# Mutating a nanobody against a Polaromonas antitoxin-like protein

The starting design is a nanobody of 114 residues, modelled against an antitoxin Xre/MbcA/ParS-like toxin-binding domain-containing protein from an unclassified Polaromonas. All structures and binding effects described here come from computer prediction, not laboratory measurement.

Target sequence: MDSQYDAKFIEDLQEAGLAPMLSPTRYISALGIDAKTLARNAGVPVSAVTKAPDAANIQRYLRNNLRVIKAAYDVSGGDLAKSLHWFRTEPLPMFGQRTAEQMVSAGQVDDVIRLIDSFHAGAAG

Starting nanobody: QVQLVESGGGLVQVGGSLRLSCVVSGSDFYWYRVGWYRQAPGKRREMVADILGLGFSNYAGSVKGRFTISRDNAKKTSYLQMNNVKPEDTGVYYCRLTRSRSYWGQGTQVTVSS

The predicted pose of the binder on its target:
């Protein structure tokens, strides 16, 4: 049913008129978290979420999150709600039961992408 | 060697519930997609639901909202919870493991009576 990546999701996360800058506050709303959680995960003071949303480390963290969410979206069969839920809640056995969100916070985004990509391997037999 | 054993089939009344199990041995279960398929007499085997080790599941439109697939990676087991069953759900249910190749179980019969 919802097999296409939701372009509105990406558009809703960007600041008006100046793509590709991402809005931390819109991201917080979309994932159903709070500023304290985002700040902790991005390794910044809570005040930076509102006062310095364009900070390079915030923007890099958000972009890395979206890389993983996009990869999950593709492997989920195009279900954004499942992908967001998975990102925040699914314990990953090979990563000590950490979630994808926790992995990205630890700087290990490429490991998560490699894991997800391993489920795209193998043509139908 | 990889083996799949389905169980839990039987007779169930329309509107009732049934839970199927597929126990797997001889594999690195996490890395396989687990699928449930069914075959009614005279029809092709069709996908009912599948689930990745990552936890993502998909359903055929005819069962969405009524059936739930799950997996327990520690027990190397997949479950298919069938709720609000209909006569058209009658058939032999097979589990399938897929990675680079596929493995199939022997099947378990589900018969829905009114």
């Amino acid at each position: 049913m919802d097999s296409q990546y939701d372009a509105k999701f990406i558009e809703d996360l960007q600041e008006a008129g100046l793509a590709p800058m991402l809005s931390p506050t819109r991201y917080i709303s979309a994932l159903g978290i709070d500023a304290k959680t985002l700040a902790r995960n991005a390794g910044v003071p809570v005040s930076a979420v509102t006062k310095a949303p364009d900070a390079a480390n915030i923007q890099r963290y958000l972009r890395n999150n979206l890389r993983v969410i996009k990869a999950a979206y593709d492997v989920s069969g195009g279900d954004l709600a499942k992908s967001l839920h998975w990102f925040r809640t699914e314990p990953l056995p090979m990563f000590g039961q950490r979630t994808a969100e926790q992995m990205v916070s630890a700087g290990q985004v490429d490991d998560v992408i490699r894991l997800i990509d391993s489920f795209h391997a193998g043509a139908a037999g | 060697q990889v083996q799949l054993v389905e169980s839990g089939g039987g007779l169930v009344q329309v509107g009732g519930s049934l839970r199927l199990s597929c126990v797997v041995s001889g594999s690195d279960f996490y890395w396989y997609r687990v699928g449930w398929y069914r075959q009614a007499p005279g029809k092709r085997r069709e996908m009912v639901a599948d689930i990745l080790g990552l936890g993502f599941s998909n359903y055929a439109g005819s069962v969405k909202g009524r059936f739930t697939i799950s997996r327990d990676n520690a027990k190397k087991t997949s479950y298919l919870q069938m709720n609000n069953v209909k006569p058209e759900d009658t058939g032999v249910y097979y589990c399938r493991l897929t990675r680079s190749r596929s493995y199939w179980g022997q099947g378990t019969q589900v018969t829905v009576s009114s």

Residues are numbered sequentially along each chain, without an antibody numbering scheme. The nanobody sits on the target through two loops. In CDR1, Tyr30 and Trp31 share the target's Met94 and Phe119, with Tyr30 also reaching Pro93 and Trp31 reaching Leu115 and Ser118. In CDR2, Leu52 and Leu54 also meet Phe119, while Phe56 lies against a helical surface that includes Val75, Ser76, Lys82 and Trp86. Backbone hydrogen bonds link the binder's Leu54 and Ser57 to the target's Trp86 and Lys82, respectively.

Each variant is compared with the parent, meaning the best design so far.

## Gly55 to Thr

Mutating Gly55 to Thr in CDR2 gives a predicted gain in binding. Glycine has no steady contact, whereas threonine rests against the target's Lys82 and Trp86 and forms backbone and side-chain hydrogen bonds with Glu90. The binder's Leu54 switches its backbone bond from Trp86 to Glu90 and leaves Leu115, and Trp31 leaves Phe119. Threonine's hydroxyl and methyl probably suit this partly polar, partly greasy spot. This variant becomes the parent.

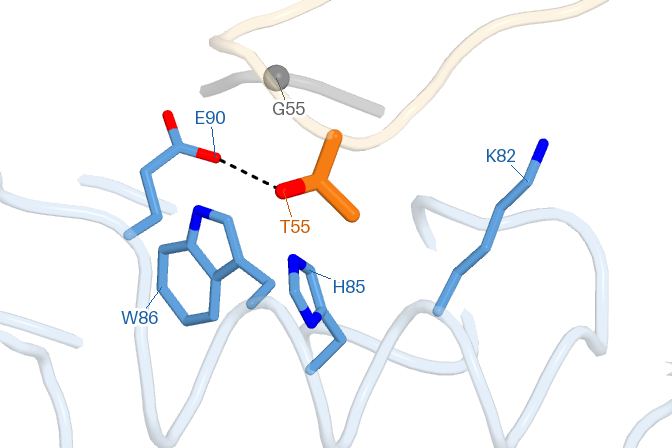
Gly55 to Thr beside target Lys82, His85, Trp86 and Glu90, with the old side chain gray, the new one orange and target residues blue. Dashes in these pictures mark polar contacts in a single prediction; only those that persist from model to model count as bonds in the text.

## Phe56 to Gln

With Phe56 to Gln in CDR2, predicted binding is much weaker. The phenyl ring lies against the target's Ser76, Lys82, Ser83 and Trp86, but the glutamine variant cannot be placed reliably. A flexible polar chain is probably a poor substitute for that broad nonpolar face. Phe56 stays.

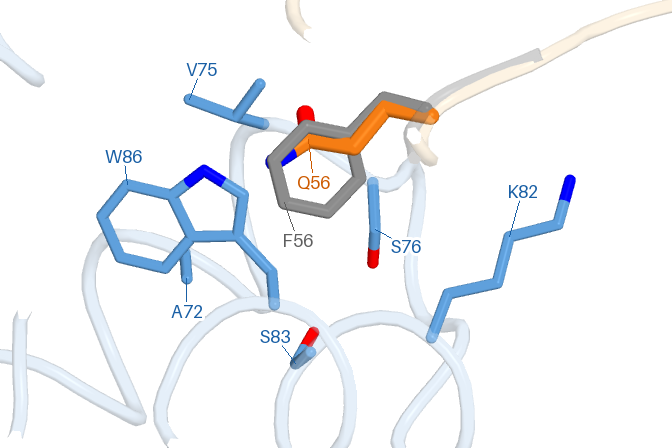
Phe56 to Gln, overlaid on the parent's pose, near target Val75, Ser76, Lys82, Ser83 and Trp86.

## Thr55 to Ser

Thr55 to Ser brings a large predicted loss. Serine keeps the hydrogen bonds to the target's Glu90 and the contact with Trp86, but no longer rests on Lys82. Threonine's extra methyl may improve the fit and steady the loop, so a hydroxyl alone seems insufficient. The parent is unchanged.

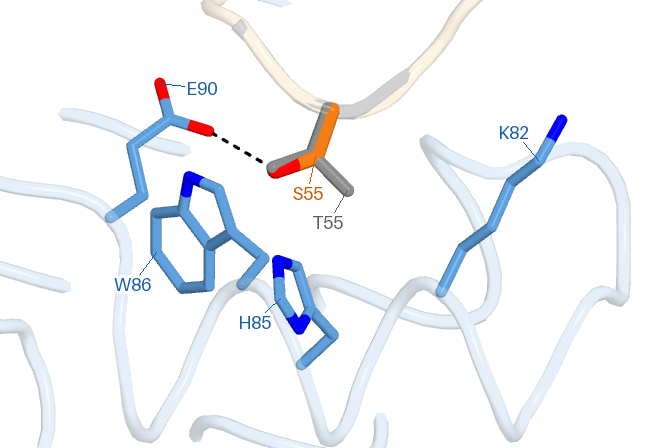
Thr55 to Ser beside target Lys82, His85, Trp86 and Glu90.

## Tyr30 to Gln

Changing Tyr30 to Gln in CDR1 weakens predicted binding sharply. In the parent, tyrosine hydrogen-bonds to the target's Glu90 and covers Pro93, Met94 and Phe119. With glutamine, the model finds no dependable binding position. An amide can form hydrogen bonds but probably cannot replace the ring's packing, and Tyr30 is kept.

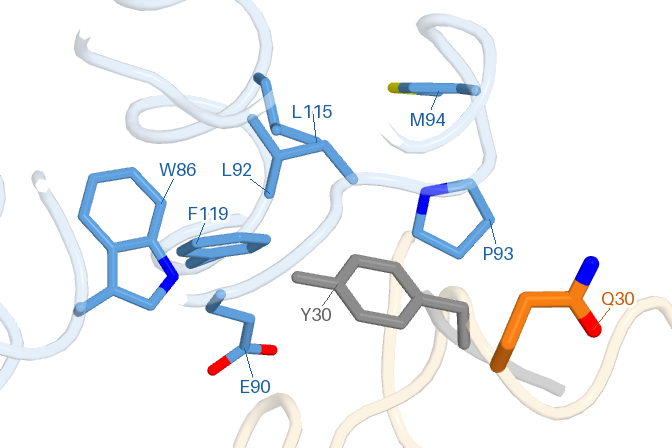
Tyr30 to Gln among target Glu90, Pro93, Met94 and Phe119.

## Asp28 to Asn, Leu54 to Asn and Ser57 to Asn

Together, Asp28 to Asn in CDR1 and Leu54 to Asn and Ser57 to Asn in CDR2 make predicted binding stronger. Position 28 has no steady contact before or after. Asn54 preserves leucine's packing and backbone bond with the target's Glu90, while Asn57 keeps the backbone bond to Lys82 and adds a side-chain one. The binder's Tyr30 also gains a hydrogen bond to Trp86 and contact with Glu90 and Leu115.

Neutral amides plausibly suit these charged neighbours, though this variant cannot assign credit to any one mutation. All three are carried forward.

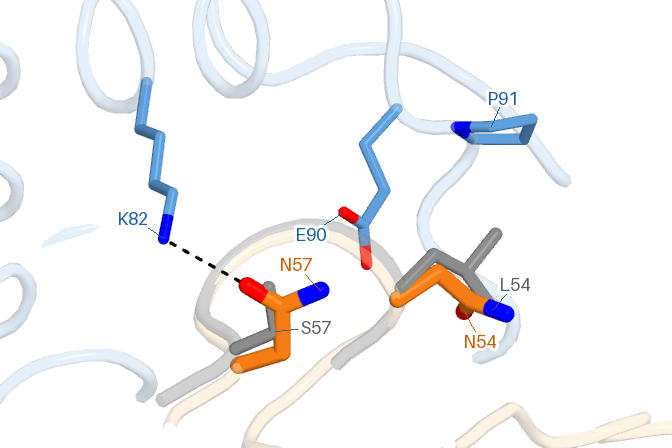
Leu54 to Asn and Ser57 to Asn near target Lys82, Glu90 and Pro91.

## Tyr30 to Arg

A large predicted loss follows from Tyr30 to Arg. Tyrosine now hydrogen-bonds to the target's Trp86 and Glu90 within a largely nonpolar patch of Leu92, Pro93, Met94, Leu115 and Phe119. Arginine could in principle pair with Glu90, yet the variant's placement is uncertain. Its charge is likely a poor match for the rest of the patch, and the mutation is dropped.

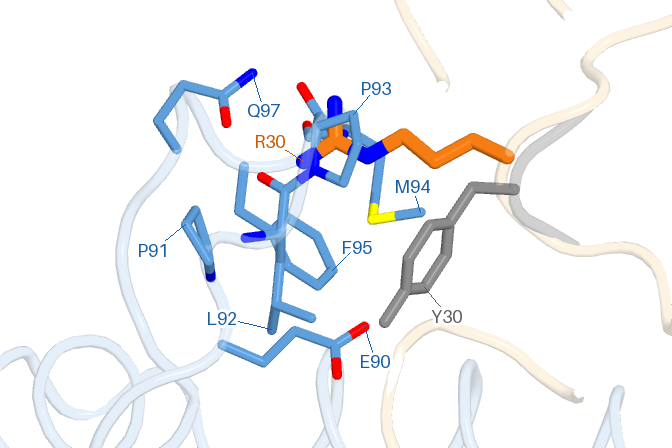
Tyr30 to Arg, overlaid on the parent's pose, near target Glu90, Leu92, Pro93 and Met94.

## Trp31 to Arg

Next door in CDR1, Trp31 to Arg produces a predicted gain. Arginine gives up tryptophan's contact with the target's Met94, still lies along Leu115 and Ser118, and adds a hydrogen bond to Ser118. Elsewhere in the binder, Leu52 picks up Val75, Phe56 picks up Ser83, and Arg99 in CDR3 bonds to the backbone of Ser118. A long chain with a polar tip appears to suit this stretch of helix. Arg31 joins the parent.

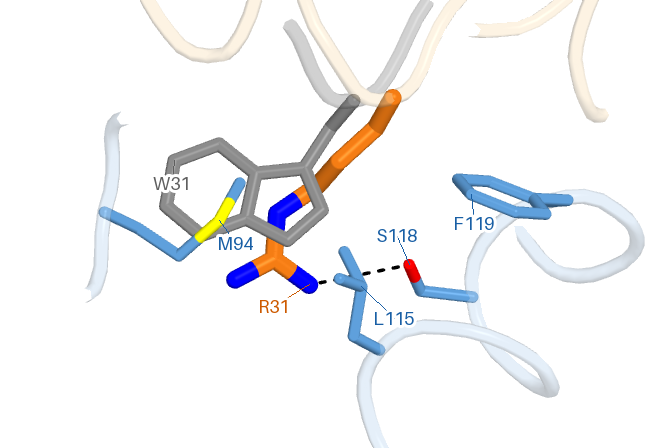
Trp31 to Arg beside target Met94, Leu115, Ser118 and Phe119.

## Arg31 to Phe

Predicted binding is weaker with Arg31 to Phe. The ring restores contact with the target's Met94 but cannot hydrogen-bond to Ser118, and the contacts just gained by the binder's Leu52, Phe56 and Arg99 disappear. Both aromatic residues trail arginine here, suggesting that the bond to Ser118 and the accompanying fit matter more than covering Met94. Arg31 remains.

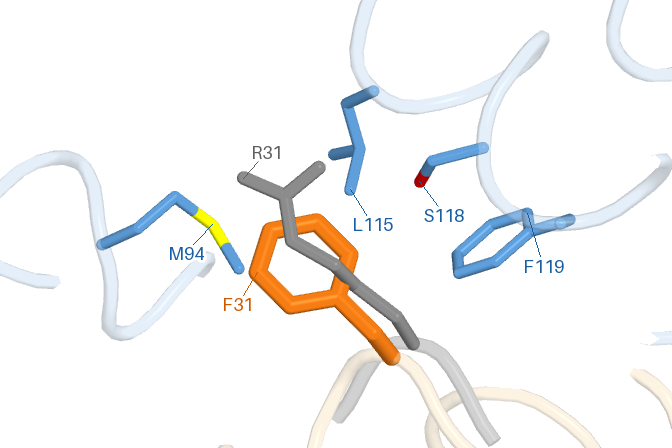
Arg31 to Phe beside target Met94, Leu115, Ser118 and Phe119.

## Gly53 to Tyr, Thr55 to Val and Asn57 to Gly

Combining Gly53 to Tyr, Thr55 to Val and Asn57 to Gly in CDR2 leaves predicted binding far weaker. In the parent, Gly53 only grazes the target's Glu90, while the side chains of Thr55 and Asn57 bond to Glu90 and Lys82, respectively. The variant has no trustworthy docked arrangement. Added bulk, lost polar groups or both could be responsible, and none of these mutations is kept.

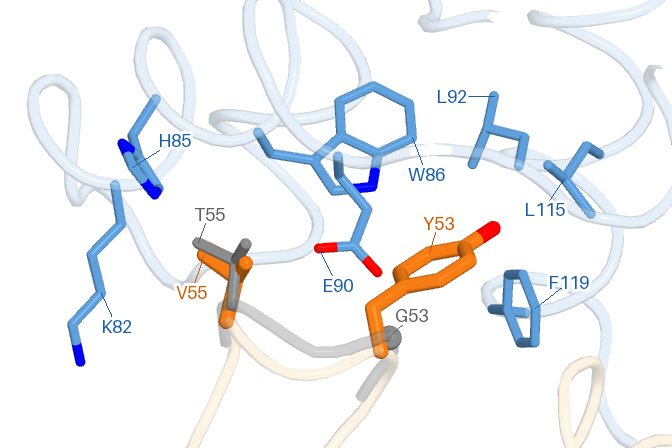
Thr55 to Val and Gly53 to Tyr near target Lys82, Trp86, Glu90 and Phe119.

## Thr55 to Gly

Returning Thr55 to Gly causes a steep predicted loss. Threonine now touches the target's Lys82, His85 and Trp86 while bonding to Glu90, and without it the model cannot settle on a complex. Since the starting design did dock with glycine, the later mutations may have made the interface more dependent on threonine. The parent keeps it.

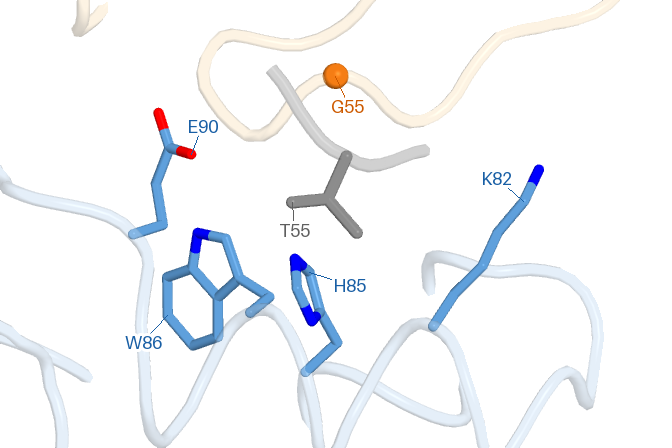
Thr55 to Gly beside target Lys82, His85, Trp86 and Glu90.

## Tyr30 to Gly

For Tyr30 to Gly, the predicted loss is large. The mutation removes both the hydroxyl that reaches the target's Trp86 and Glu90 and the ring that covers the nonpolar patch, and no reliable pose emerges. Glycine probably leaves the patch unfilled and may also loosen CDR1. Tyrosine stays in place.

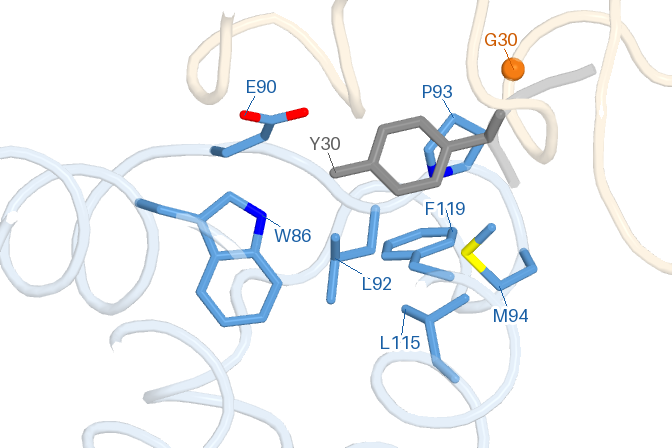
Tyr30 to Gly among target Trp86, Glu90, Pro93, Met94 and Phe119.

## Asn28 to Asp, Thr55 to Asp and Asn57 to Asp

Making Asn28 to Asp, Thr55 to Asp and Asn57 to Asp at once greatly weakens predicted binding. Position 28 still has no steady partner. Asp57 forms a salt bridge with the target's Lys82, and Asp55 bonds to His85. However, Asp55 loses threonine's Lys82 packing and its bonds to Glu90, and sets a negative charge close to that glutamate. Repulsion is a plausible cause, though the mutations are not tested separately here. The set is discarded.

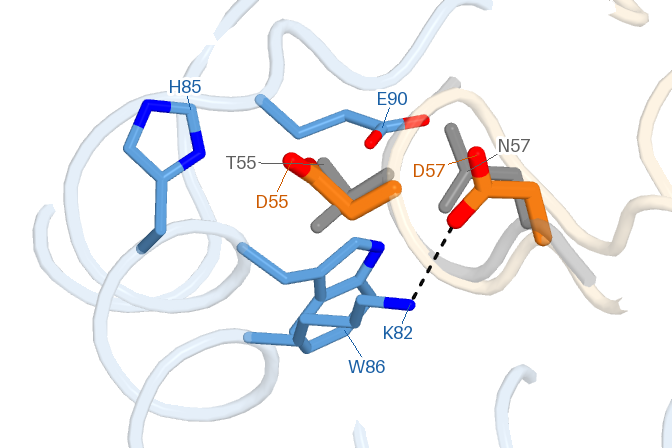
Thr55 to Asp and Asn57 to Asp near target Lys82, His85, Trp86 and Glu90.

## Tyr30 to Glu

Tyr30 to Glu makes predicted binding much weaker. Tyrosine's hydrogen bonds and packing give way to a complex that cannot be modelled with confidence. A carboxylate would face the target's Glu90 and nonpolar neighbours, but neutral and positive replacements also fare badly, so the missing phenol group is the likelier common cause. The parent stands.

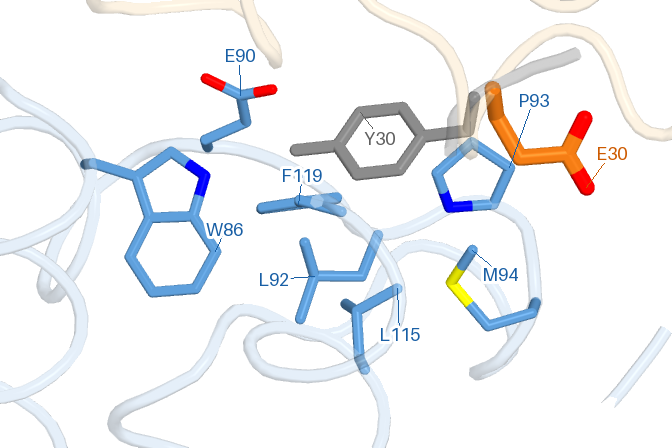
Tyr30 to Glu, overlaid on the parent's pose, near target Trp86, Glu90, Met94 and Phe119.

## Leu52 to Ile

Leu52 to Ile in CDR2 leaves predicted binding about the same. Both isomers touch the target's Val75 and Phe119. The binder's Phe56 gains contact with Ala72, while Arg99 loses its bond to the Ser118 backbone. This nonpolar spot seems to accept either branching pattern, and Leu52 is retained.

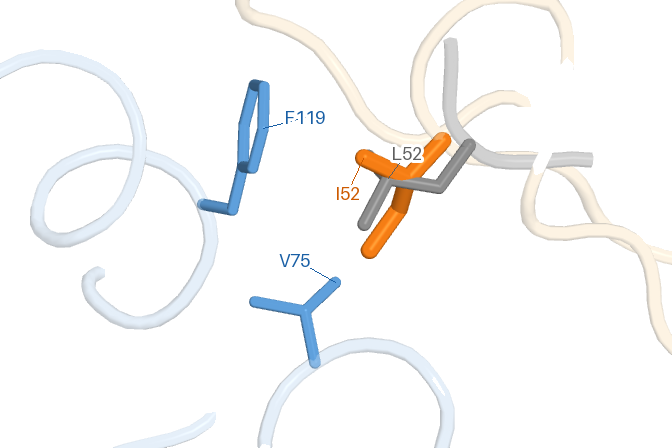
Leu52 to Ile beside target Val75 and Phe119.

## Asn28 to Asp

On its own, Asn28 to Asp makes no appreciable difference to predicted binding. Neither residue has a steady target contact. This suggests that the earlier combinations involving position 28 owed their outcomes to their CDR2 mutations. Asn28 stays in the parent.

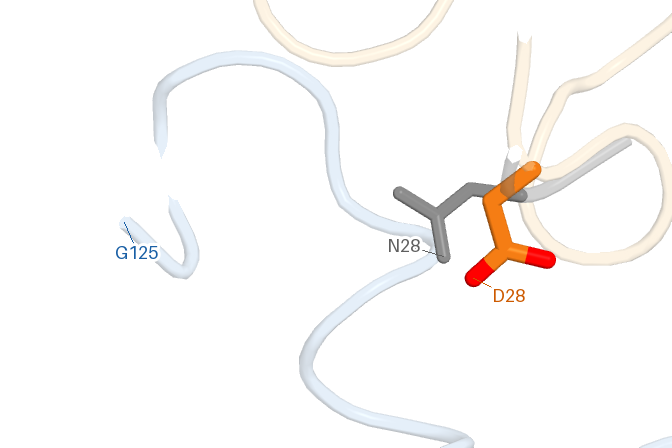
Asn28 to Asp, shown with target Gly125.

## Thr55 to Pro

The mutation Thr55 to Pro yields a large predicted loss. Threonine's contacts with the target's Lys82, His85, Trp86 and Glu90 give way to an uncertain placement. Proline has neither a hydroxyl nor a backbone NH to offer Glu90, and its ring may distort the loop. It is not adopted.

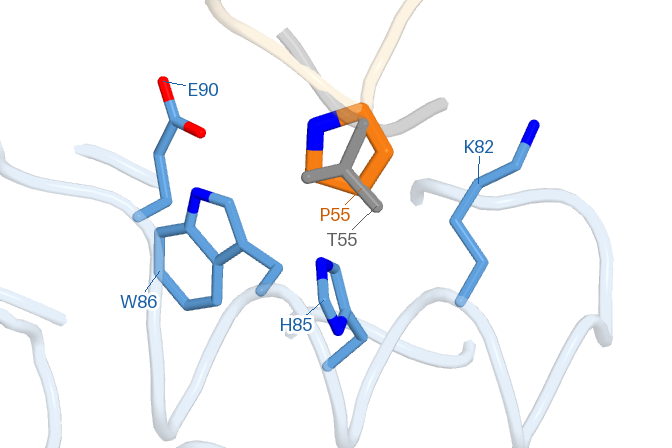
Thr55 to Pro beside target Lys82, His85, Trp86 and Glu90.

## Gly53 to Leu

With Gly53 to Leu, predicted binding falls sharply. Glycine only brushes the target's Glu90, while leucine reaches Trp86 and Phe119. Meanwhile, the binder's Tyr30 loses its hydrogen bonds to Trp86 and Glu90 and its packing on Glu90. Leucine seems to take space that tyrosine needs, as the bulky Tyr53 may also have done. Gly53 is kept.

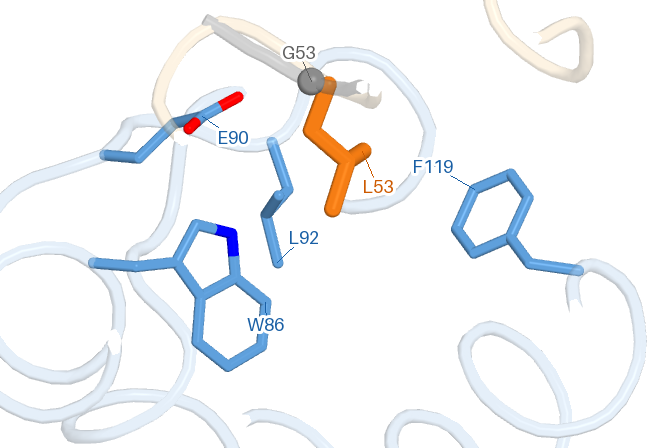
Gly53 to Leu near target Trp86, Glu90, Leu92 and Phe119.

## The final design and what the target favors

The best design is the parent established by Trp31 to Arg. It differs from the start at Asn28, Arg31, Asn54, Thr55 and Asn57, and its predicted binding is far stronger, with a confidently modelled interface.

Final nanobody: QVQLVESGGGLVQVGGSLRLSCVVSGSNFYRYRVGWYRQAPGKRREMVADILGNTFNNYAGSVKGRFTISRDNAKKTSYLQMNNVKPEDTGVYYCRLTRSRSYWGQGTQVTVSS

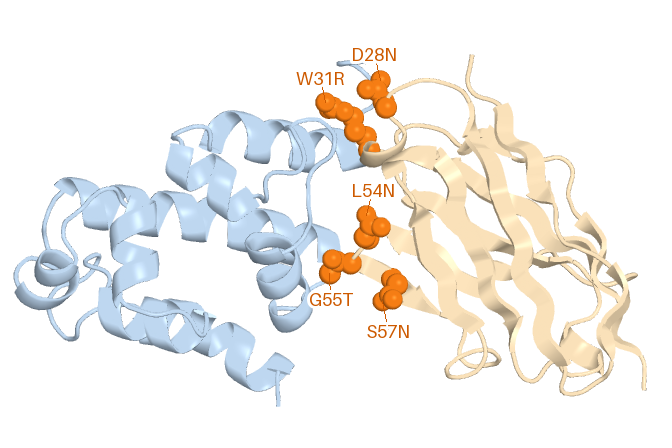
The whole final complex, with the target pale blue, the binder pale orange and side chains that differ from the start as orange spheres.

The predictions favor a core of three binder residues. Tyr30 supplies a ring for the target's nonpolar patch and a hydroxyl for Trp86 and Glu90. Thr55 supplies a small, branched side chain that packs against Lys82, His85 and Trp86 while bonding to Glu90. Phe56 supplies a broad nonpolar face for the helical surface around Ser76 and Trp86.

Around this core, the predictions favor arginine over aromatics at position 31, where it bonds to the target's Ser118, and accept leucine or isoleucine at 52. Asparagines at 54 and 57 appear to suit Glu90 and Lys82, although they are only introduced together. The binder's Arg99 adds bonds to the backbone of Ser118 and Ala121, and framework Asn73 touches Pro93, but neither is mutated. Position 28 takes Asn or Asp equally well.

The modelled losses argue against replacing the rings at 30 and 56 with flexible polar chains, trimming or otherwise replacing Thr55, and probably placing negative charge beside the target's Glu90. They also argue against bulk at position 53, where glycine appears to leave room for Tyr30.